# Nanobody mutations against a Roadblock/LAMTOR2 domain

The target is a Roadblock/LAMTOR2 domain-containing protein from Gemmatimonadetes.

Target sequence: MRTGAFEDLLNQVMRFPGVRGALVVAIRDGLVVDGRVHVGVHGEAVAALAASLYRRACRATGAKRGQGRTLELDAEEGRILIAGKDDLALMAVLERRANAGQARLAVRRAAQKLGKTGRE

Starting nanobody, numbered sequentially: QVQLQESGGGLVQAGGSLRLSCAASGRTDSIYNMAWFRQTPGKEREFVAAISWRGGRTLYADSVKGRLTISRGNAKNTVSLQMNVLKPDDTAVYYCAARLLSGGNFDRYWGQGTQVTVSS

Predicted complex (target, then binder):
Amino acid sequence: MRTGAFEDLLNQVMRFPGVRGALVVAIRDGLVVDGRVHVGVHGEAVAALAASLYRRACRATGAKRGQGRTLELDAEEGRILIAGKDDLALMAVLERRANAGQARLAVRRAAQKLGKTGRE
Amino acid sequence: QVQLQESGGGLVQAGGSLRLSCAASGRTDSIYNMAWFRQTPGKEREFVAAISWRGGRTLYADSVKGRLTISRGNAKNTVSLQMNVLKPDDTAVYYCAARLLSGGNFDRYWGQGTQVTVSS
Repeated sequence: MRTGAFEDLLNQVMRFPGVRGALVVAIRDGLVVDGRVHVGVHGEAVAALAASLYRRACRATGAKRGQGRTLELDAEEGRILIAGKDDLALMAVLERRANAGQARLAVRRAAQKLGKTGRE
Repeated sequence: QVQLQESGGGLVQAGGSLRLSCAASGRTDSIYNMAWFRQTPGKEREFVAAISWRGGRTLYADSVKGRLTISRGNAKNTVSLQMNVLKPDDTAVYYCAARLLSGGNFDRYWGQGTQVTVSS
């Protein structure tokens, strides 16, 4: 029995070592549509910040709505990876020492599927 | 810890309207958002619309924009999905979902589903 539209996408990201959270977020205003986080990750706050920064980056670079973009934020405590598709973004929260390369690929791949899940 | 009860499904002719309702009971003070999903036989469950519990922010799937409207219902702890200009492709079981925010995490709860059938 299937349990949710975004659950498979979130699981694809959450399985990588060092991933502390994965969220599907509305780009316009940071609304968390679906997500899973480990203890200590403030999902709502991270989503709001990530959506705001993603929108500003797209505006500054002239990205159009249909163009997928990836943004990576590096901080002392870890990283946030954001990949957008249309009105949604998939984001991952990584611990400081996680292998970002594999996580980055997983996040980008999962984000490409957001349109398929949300549209059909 | 949250129970969801959908109502309002049924049979309607193409071009017609239906209004679905979902009532939440239990620990409703922790609700972060509520959403509607739908599922047709042989397809994955599809996101339809979401509304934040505070602030009334909304998000819609592209396939339903302009035709379906999610809102807080008149009754306490209720959300509604107003469905207009219905098409045969809108035929599905519609599920209410709630996300509760607890310790930074998003617990998911599902209703039982209500059938919407749109005849041509």

All structures and binding outcomes here are computed, not measured.

## Round 1: R57V+L59W

In CDR2, R57 hydrogen-bonds to the target's D29 backbone and rests against D29 and L31, while L59 touches target A26 and L88. The R57V+L59W variant's engagement with the target likely fades sharply. No reliable pose emerges. The lost hydrogen bond or tryptophan's bulk could be responsible. The starting design remains the template.

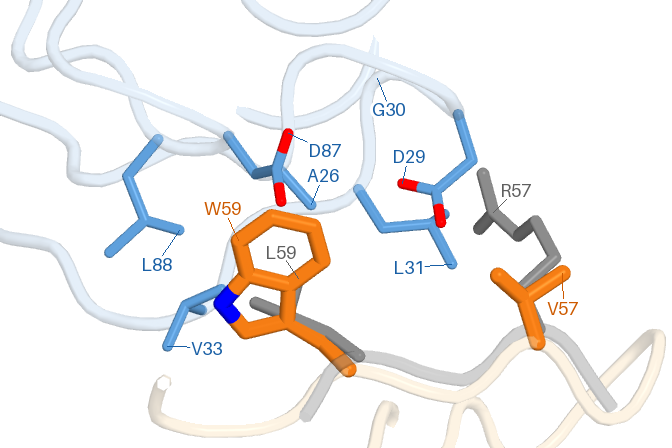
R57V+L59W near target A26, D29, L31 and L88, with old side chains gray, new ones orange and target residues blue. Dashes in these pictures mark polar contacts in a single prediction; a bond that most other predictions lack is treated as absent in the text.

## Round 2: S52V+L59Y

S52 in CDR2 grazes target L31, and L59 meets target A26 and L88. My read on S52V+L59Y: probably a large loss in affinity. The binder cannot be placed with confidence. A second aromatic at 59 suggests crowding, but valine at 52 is equally suspect.

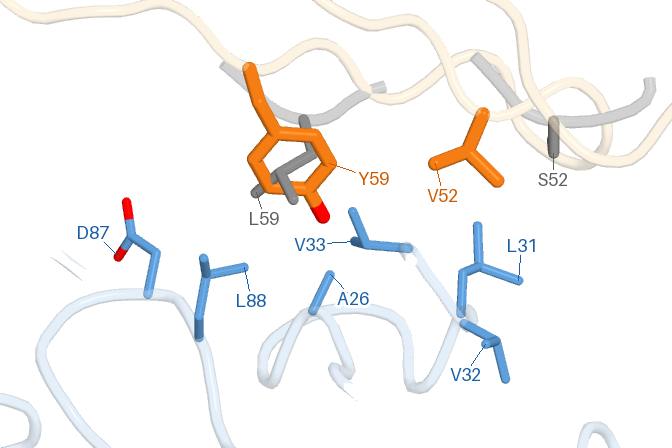
S52V+L59Y near target A26, L31 and L88.

## Round 3: N33S+S52D

N33 in CDR1 hydrogen-bonds to the target's V32 backbone, and S52 brushes target L31. If we introduce N33S+S52D, we expect tighter binding. S33 only skims target L31 and V32, and D52 skims L31, so the contacts do not explain the gain. This becomes the template.

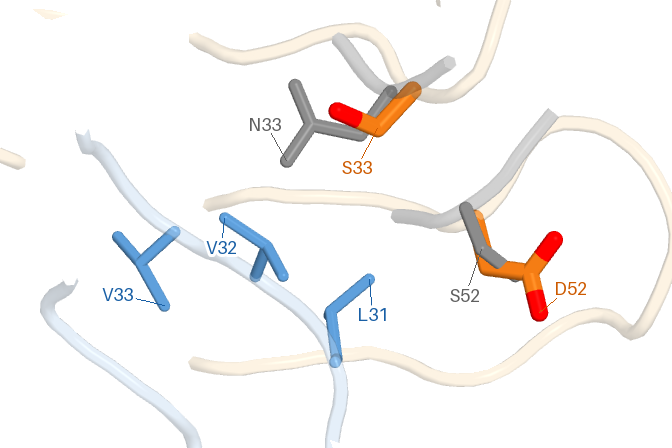
N33S+S52D beside target L31, V32 and V33.

## Round 4: Y32N+G103H

Y32 in CDR1 lies against target L31, V32 and E44 and bonds to the V32 backbone. G103 in CDR3 has no lasting contact. With Y32N+G103H in place, predicted engagement is far worse than the template's. No dependable pose forms, perhaps because aromatic packing is lost or the loop needs glycine's flexibility.

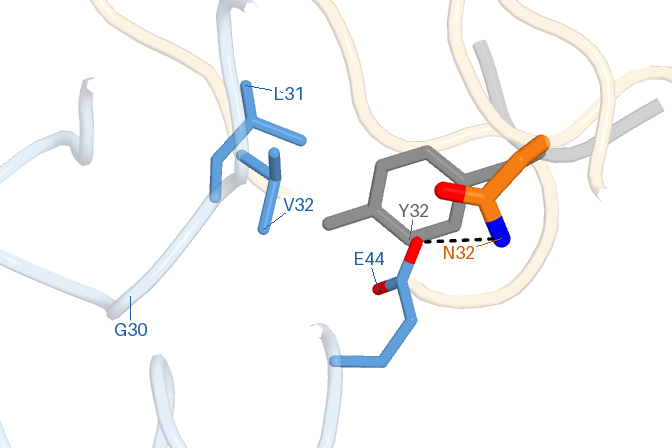
Y32N beside target L31, V32 and E44.

## Round 5: F106Y+D107S

In CDR3, F106 nestles against target L23, V32, G43 and E44, while D107 makes no stable contact. Carrying F106Y+D107S, the binder is predicted to bind much less readily. Its placement is uncertain. The added hydroxyl may need accommodating, or D107 may support the loop's shape.

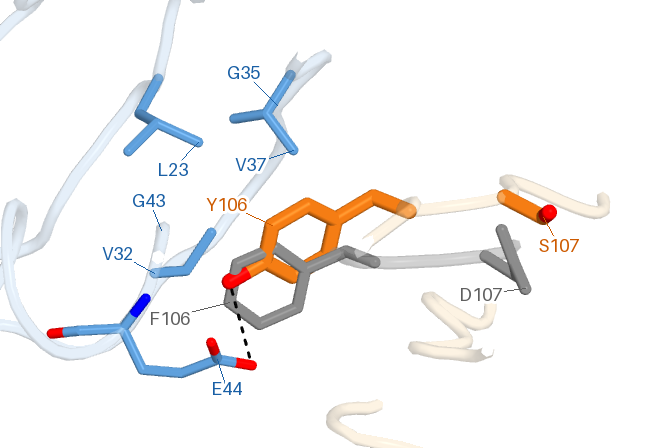
F106Y+D107S near target L23, V32, G43 and E44.

## Round 6: D52V

D52 has only a glancing contact with target L31. The D52V variant's engagement likely drops steeply. No convincing pose remains. Both variants with valine here fare badly, suggesting that this spot suits small polar side chains over a branched hydrophobic one.

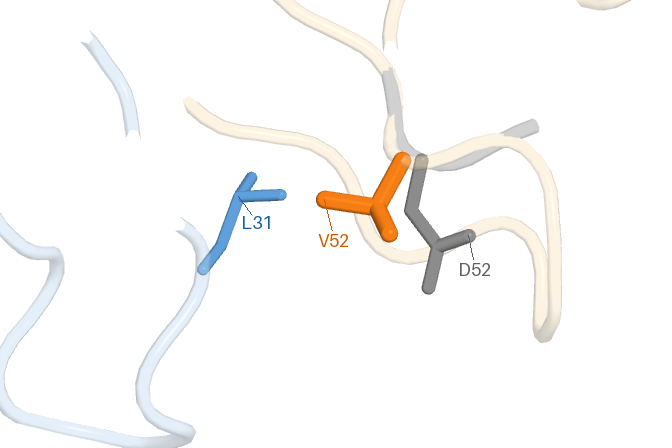
D52V laid onto the earlier design's pose, beside target L31.

## Round 7: S33L+N105K

S33 lightly touches target L31 and V32. N105 in CDR3 leans on target V37 and bonds to its backbone. My read on S33L+N105K: probably a loss in affinity. L33 packs against target L31, but K105 holds no contact. Y32 and F106 lose target E44, though F106 gains G35. The lost V37 contacts may outweigh the new packing.

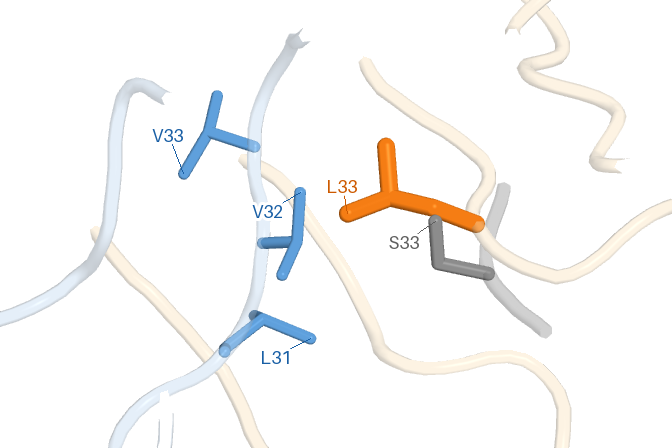
S33L beside target L31, V32 and V33.

## Round 8: R57W

R57 lies along target D29 and L31, bonding to the D29 backbone. If we introduce R57W, we expect much looser binding. The model finds no trustworthy pose. A rigid indole probably cannot fit where flexible arginine does.

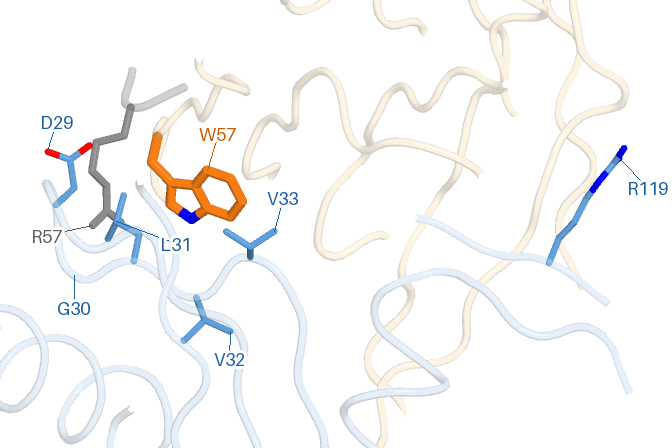
R57W near target D29, G30 and L31.

## Round 9: S33N+L101P

S33 grazes target L31 and V32, and L101 in CDR3 touches target E44. With S33N+L101P in place, modelled engagement falls far below the template's. N33 regains its bond to the target's V32 backbone, but P101 makes no steady contact, the pose shifts, and N105 releases target V37. Proline plausibly distorts CDR3.

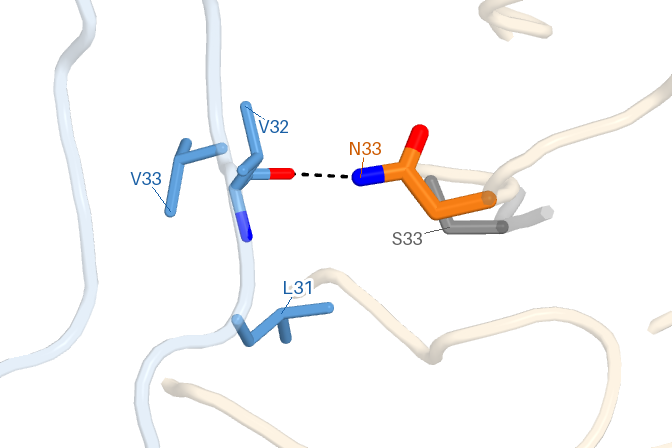
S33N beside target L31, V32 and V33.

## Round 10: R99L

R99 in CDR3 presses against target D34 and forms a salt bridge with it. Carrying R99L, the binder is predicted to bind far more readily. L99 gives up the bridge and packs against target V32. Covering this hydrophobic surface seems worth more than a charge pair that is costly to strip of water. R99L joins the template.

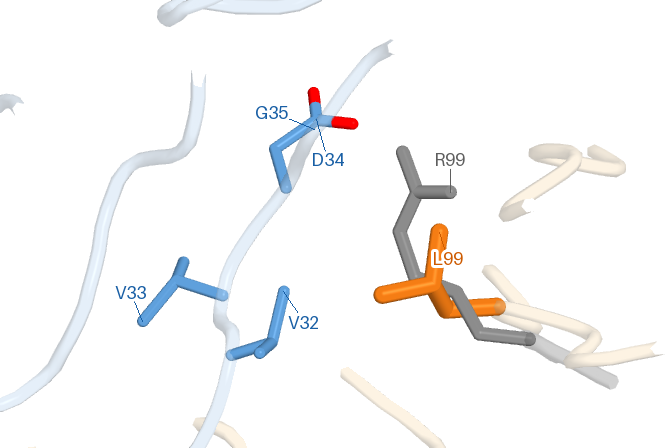
R99L beside target V32 and D34.

## Round 11: L59V+L100A

L59 now touches only target A26, and L100 in CDR3 has no persistent contact. The L59V+L100A variant's engagement likely intensifies. V59 reaches target A26 and L88. Framework F47 gains target L88, D62 meets target D86, and S33 bonds to the target's V32 backbone, while N105 loses its packing on target V37. Smaller side chains may let the binder seat better, though neither mutation is isolated. Both enter the template.

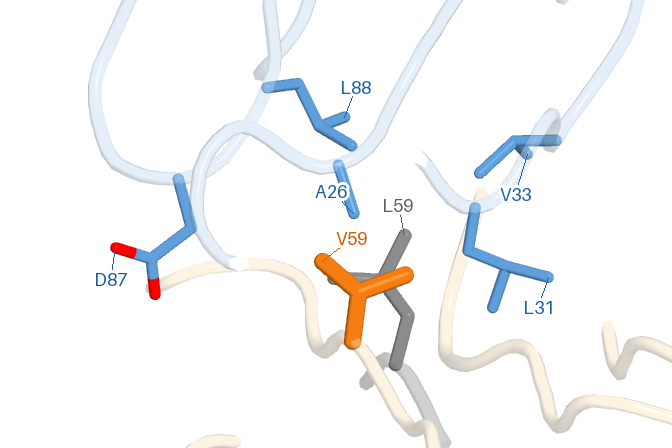
L59V near target A26 and L88.

## Round 12: G104W+R108Y

In CDR3, G104 skims target V37 and V41, while R108 bonds to the target's V33 backbone and salt-bridges D34. My read on G104W+R108Y: probably no real difference in affinity. W104 spreads over target V39 to H42. Y108 keeps the backbone bond and contacts target G4, A5 and D34. New packing may merely offset the lost bridge. The template stands.

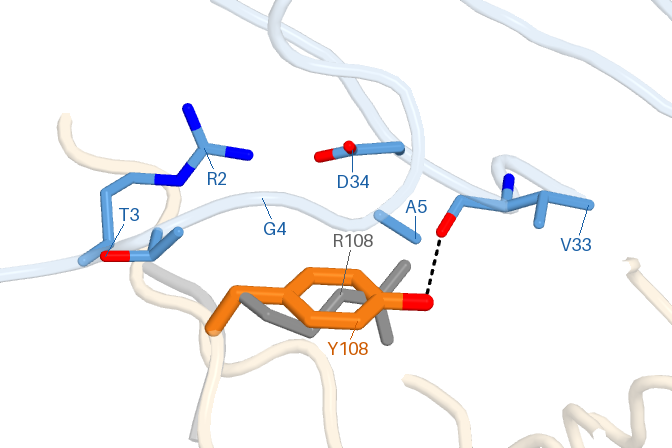
R108Y near target G4, A5, V33 and D34.

## Round 13: R57I+D107E

R57 still holds target D29 and L31, and D107 has no steady partner. If we introduce R57I+D107E, we expect steady binding. I57 keeps only the packing on target D29, and E107 stays uninvolved. Arginine's hydrogen bond therefore looks dispensable in this template, which is unchanged.

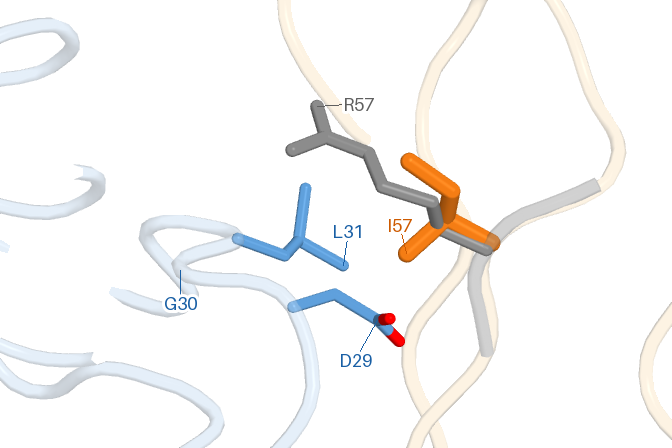
R57I near target D29 and L31.

## Round 14: R57M+V59L

R57 contacts target D29 and L31, and V59 contacts target A26 and L88. With R57M+V59L in place, predicted engagement is far worse than the template's. M57 touches only target D29, while L59 keeps both partners. The pose moves, undoing the S33, F47 and D62 gains of round 11. That points to leucine's extra bulk, although methionine may contribute.

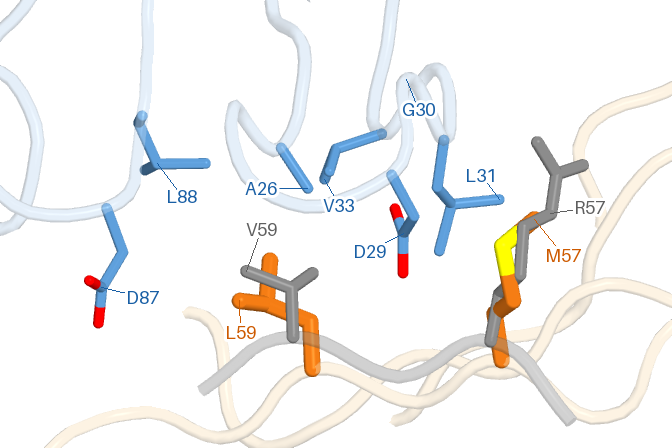
R57M+V59L near target A26, D29, L31 and L88.

## Round 15: S33N

S33 now hydrogen-bonds to the target's V32 backbone. Carrying S33N, the binder is predicted to bind as before. N33 makes the same bond, framework R45 gains target A5, and L99 loses target V32. The template keeps serine. This tolerance hints that S52D drove round 3 and L101P round 9, though the backgrounds differ.

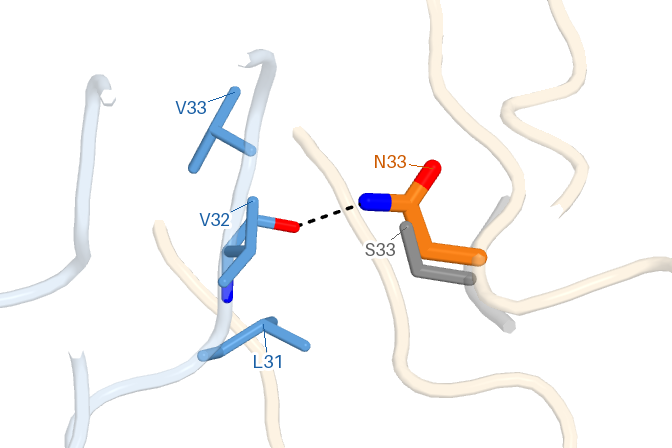
S33N beside target L31, V32 and V33.

## Round 16: Y32V

Y32 covers target L31, V32 and E44 and bonds to the V32 backbone. The Y32V variant's engagement likely remains steady. The new valine keeps only target E44, but V59, F106 and R108 add packing on target D87, V37 and D34 respectively, perhaps compensating. Tyrosine stays in the template, yet losing its ring seems insufficient to explain round 4.

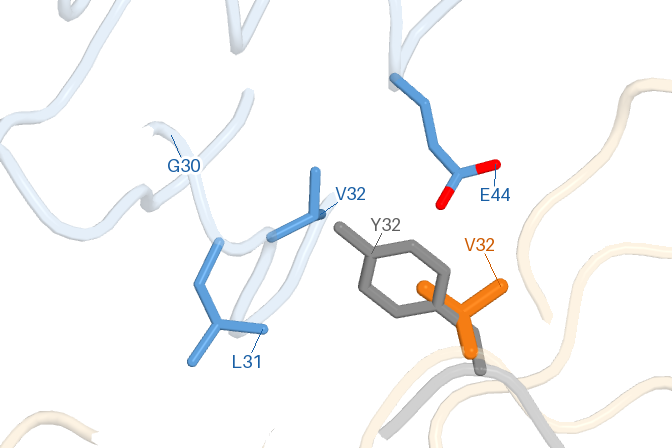
Y32V beside target L31, V32 and E44.

## Round 17: D107E+R108W

D107 lacks a steady contact, while R108 holds the target's V33 backbone and D34. My read on D107E+R108W: probably little change in affinity. E107 finds no partner, W108 packs against and hydrogen-bonds to target D34, and S33 loses its backbone bond. A neutral donor can apparently replace the charge at 108. Neither mutation is kept.

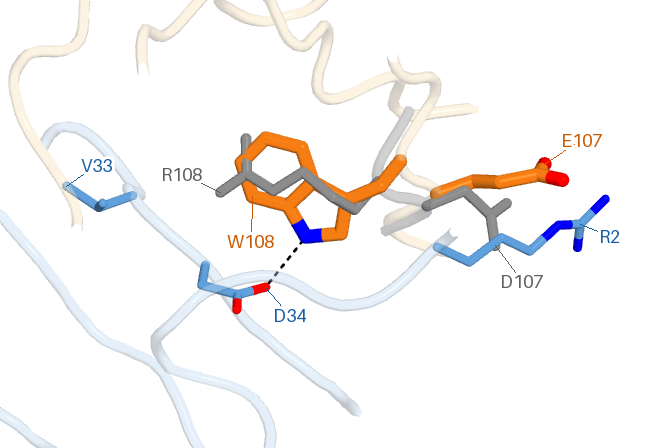
D107E+R108W near target R2, V33 and D34.

## Round 18: F106Y+R108S

F106 sits against target L23, V32 and G35, and R108 engages target V33 and D34. If we introduce F106Y+R108S, we expect similar binding. Y106 contacts target L23, G35, V37 and E44, hydrogen-bonding to E44 and the G43 and E44 backbones. S108 bonds to target D34. The pose shifts, costing Y32 its backbone bond and F37 its contact with target A5, so gains and losses may cancel. Tyrosine can evidently fit here, leaving round 5 unresolved. The template is retained.

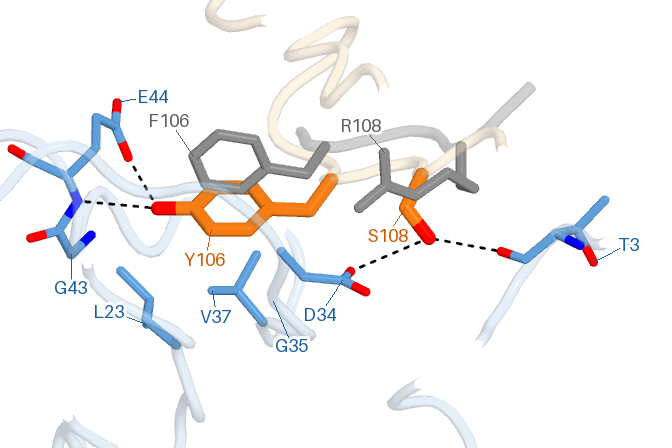
F106Y+R108S near target L23, D34, G43 and E44.

## The best design

The round 11 template, N33S+S52D+L59V+R99L+L100A, is best overall. It has a confidently modelled interface and is predicted to bind far better than the start.

Final sequence: QVQLQESGGGLVQAGGSLRLSCAASGRTDSIYSMAWFRQTPGKEREFVAAIDWRGGRTVYADSVKGRLTISRGNAKNTVSLQMNVLKPDDTAVYYCAALALSGGNFDRYWGQGTQVTVSS

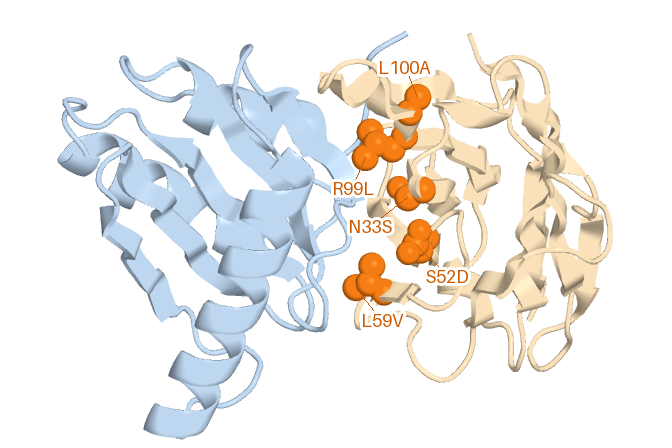
The final complex, with the target pale blue, the binder pale orange and side chains changed from the start as orange spheres.

## What this target wants

The predictions favor hydrophobic packing and backbone hydrogen bonds along target L31 to G35. Leucine at binder position 99, against target V32 and D34, is the clearest single gain. Y32, L101 and F106 pack nearby, and framework F37, F47 and W110, never varied, cover target T3 to F6.

Elsewhere on the binder, they favor compact valine at 59, a small polar residue such as aspartate at 52, and serine or asparagine at 33. Position 108 accepts varied side chains that keep contact with target D34, 57 accepts arginine or isoleucine, and 32 accepts tyrosine or valine.

They argue against valine at 52 and tryptophan at 57. On the weaker evidence of paired mutations, they also disfavor larger residues at 59, proline at 101 and lysine at 105. Extra contacts alone do not guarantee better predicted binding.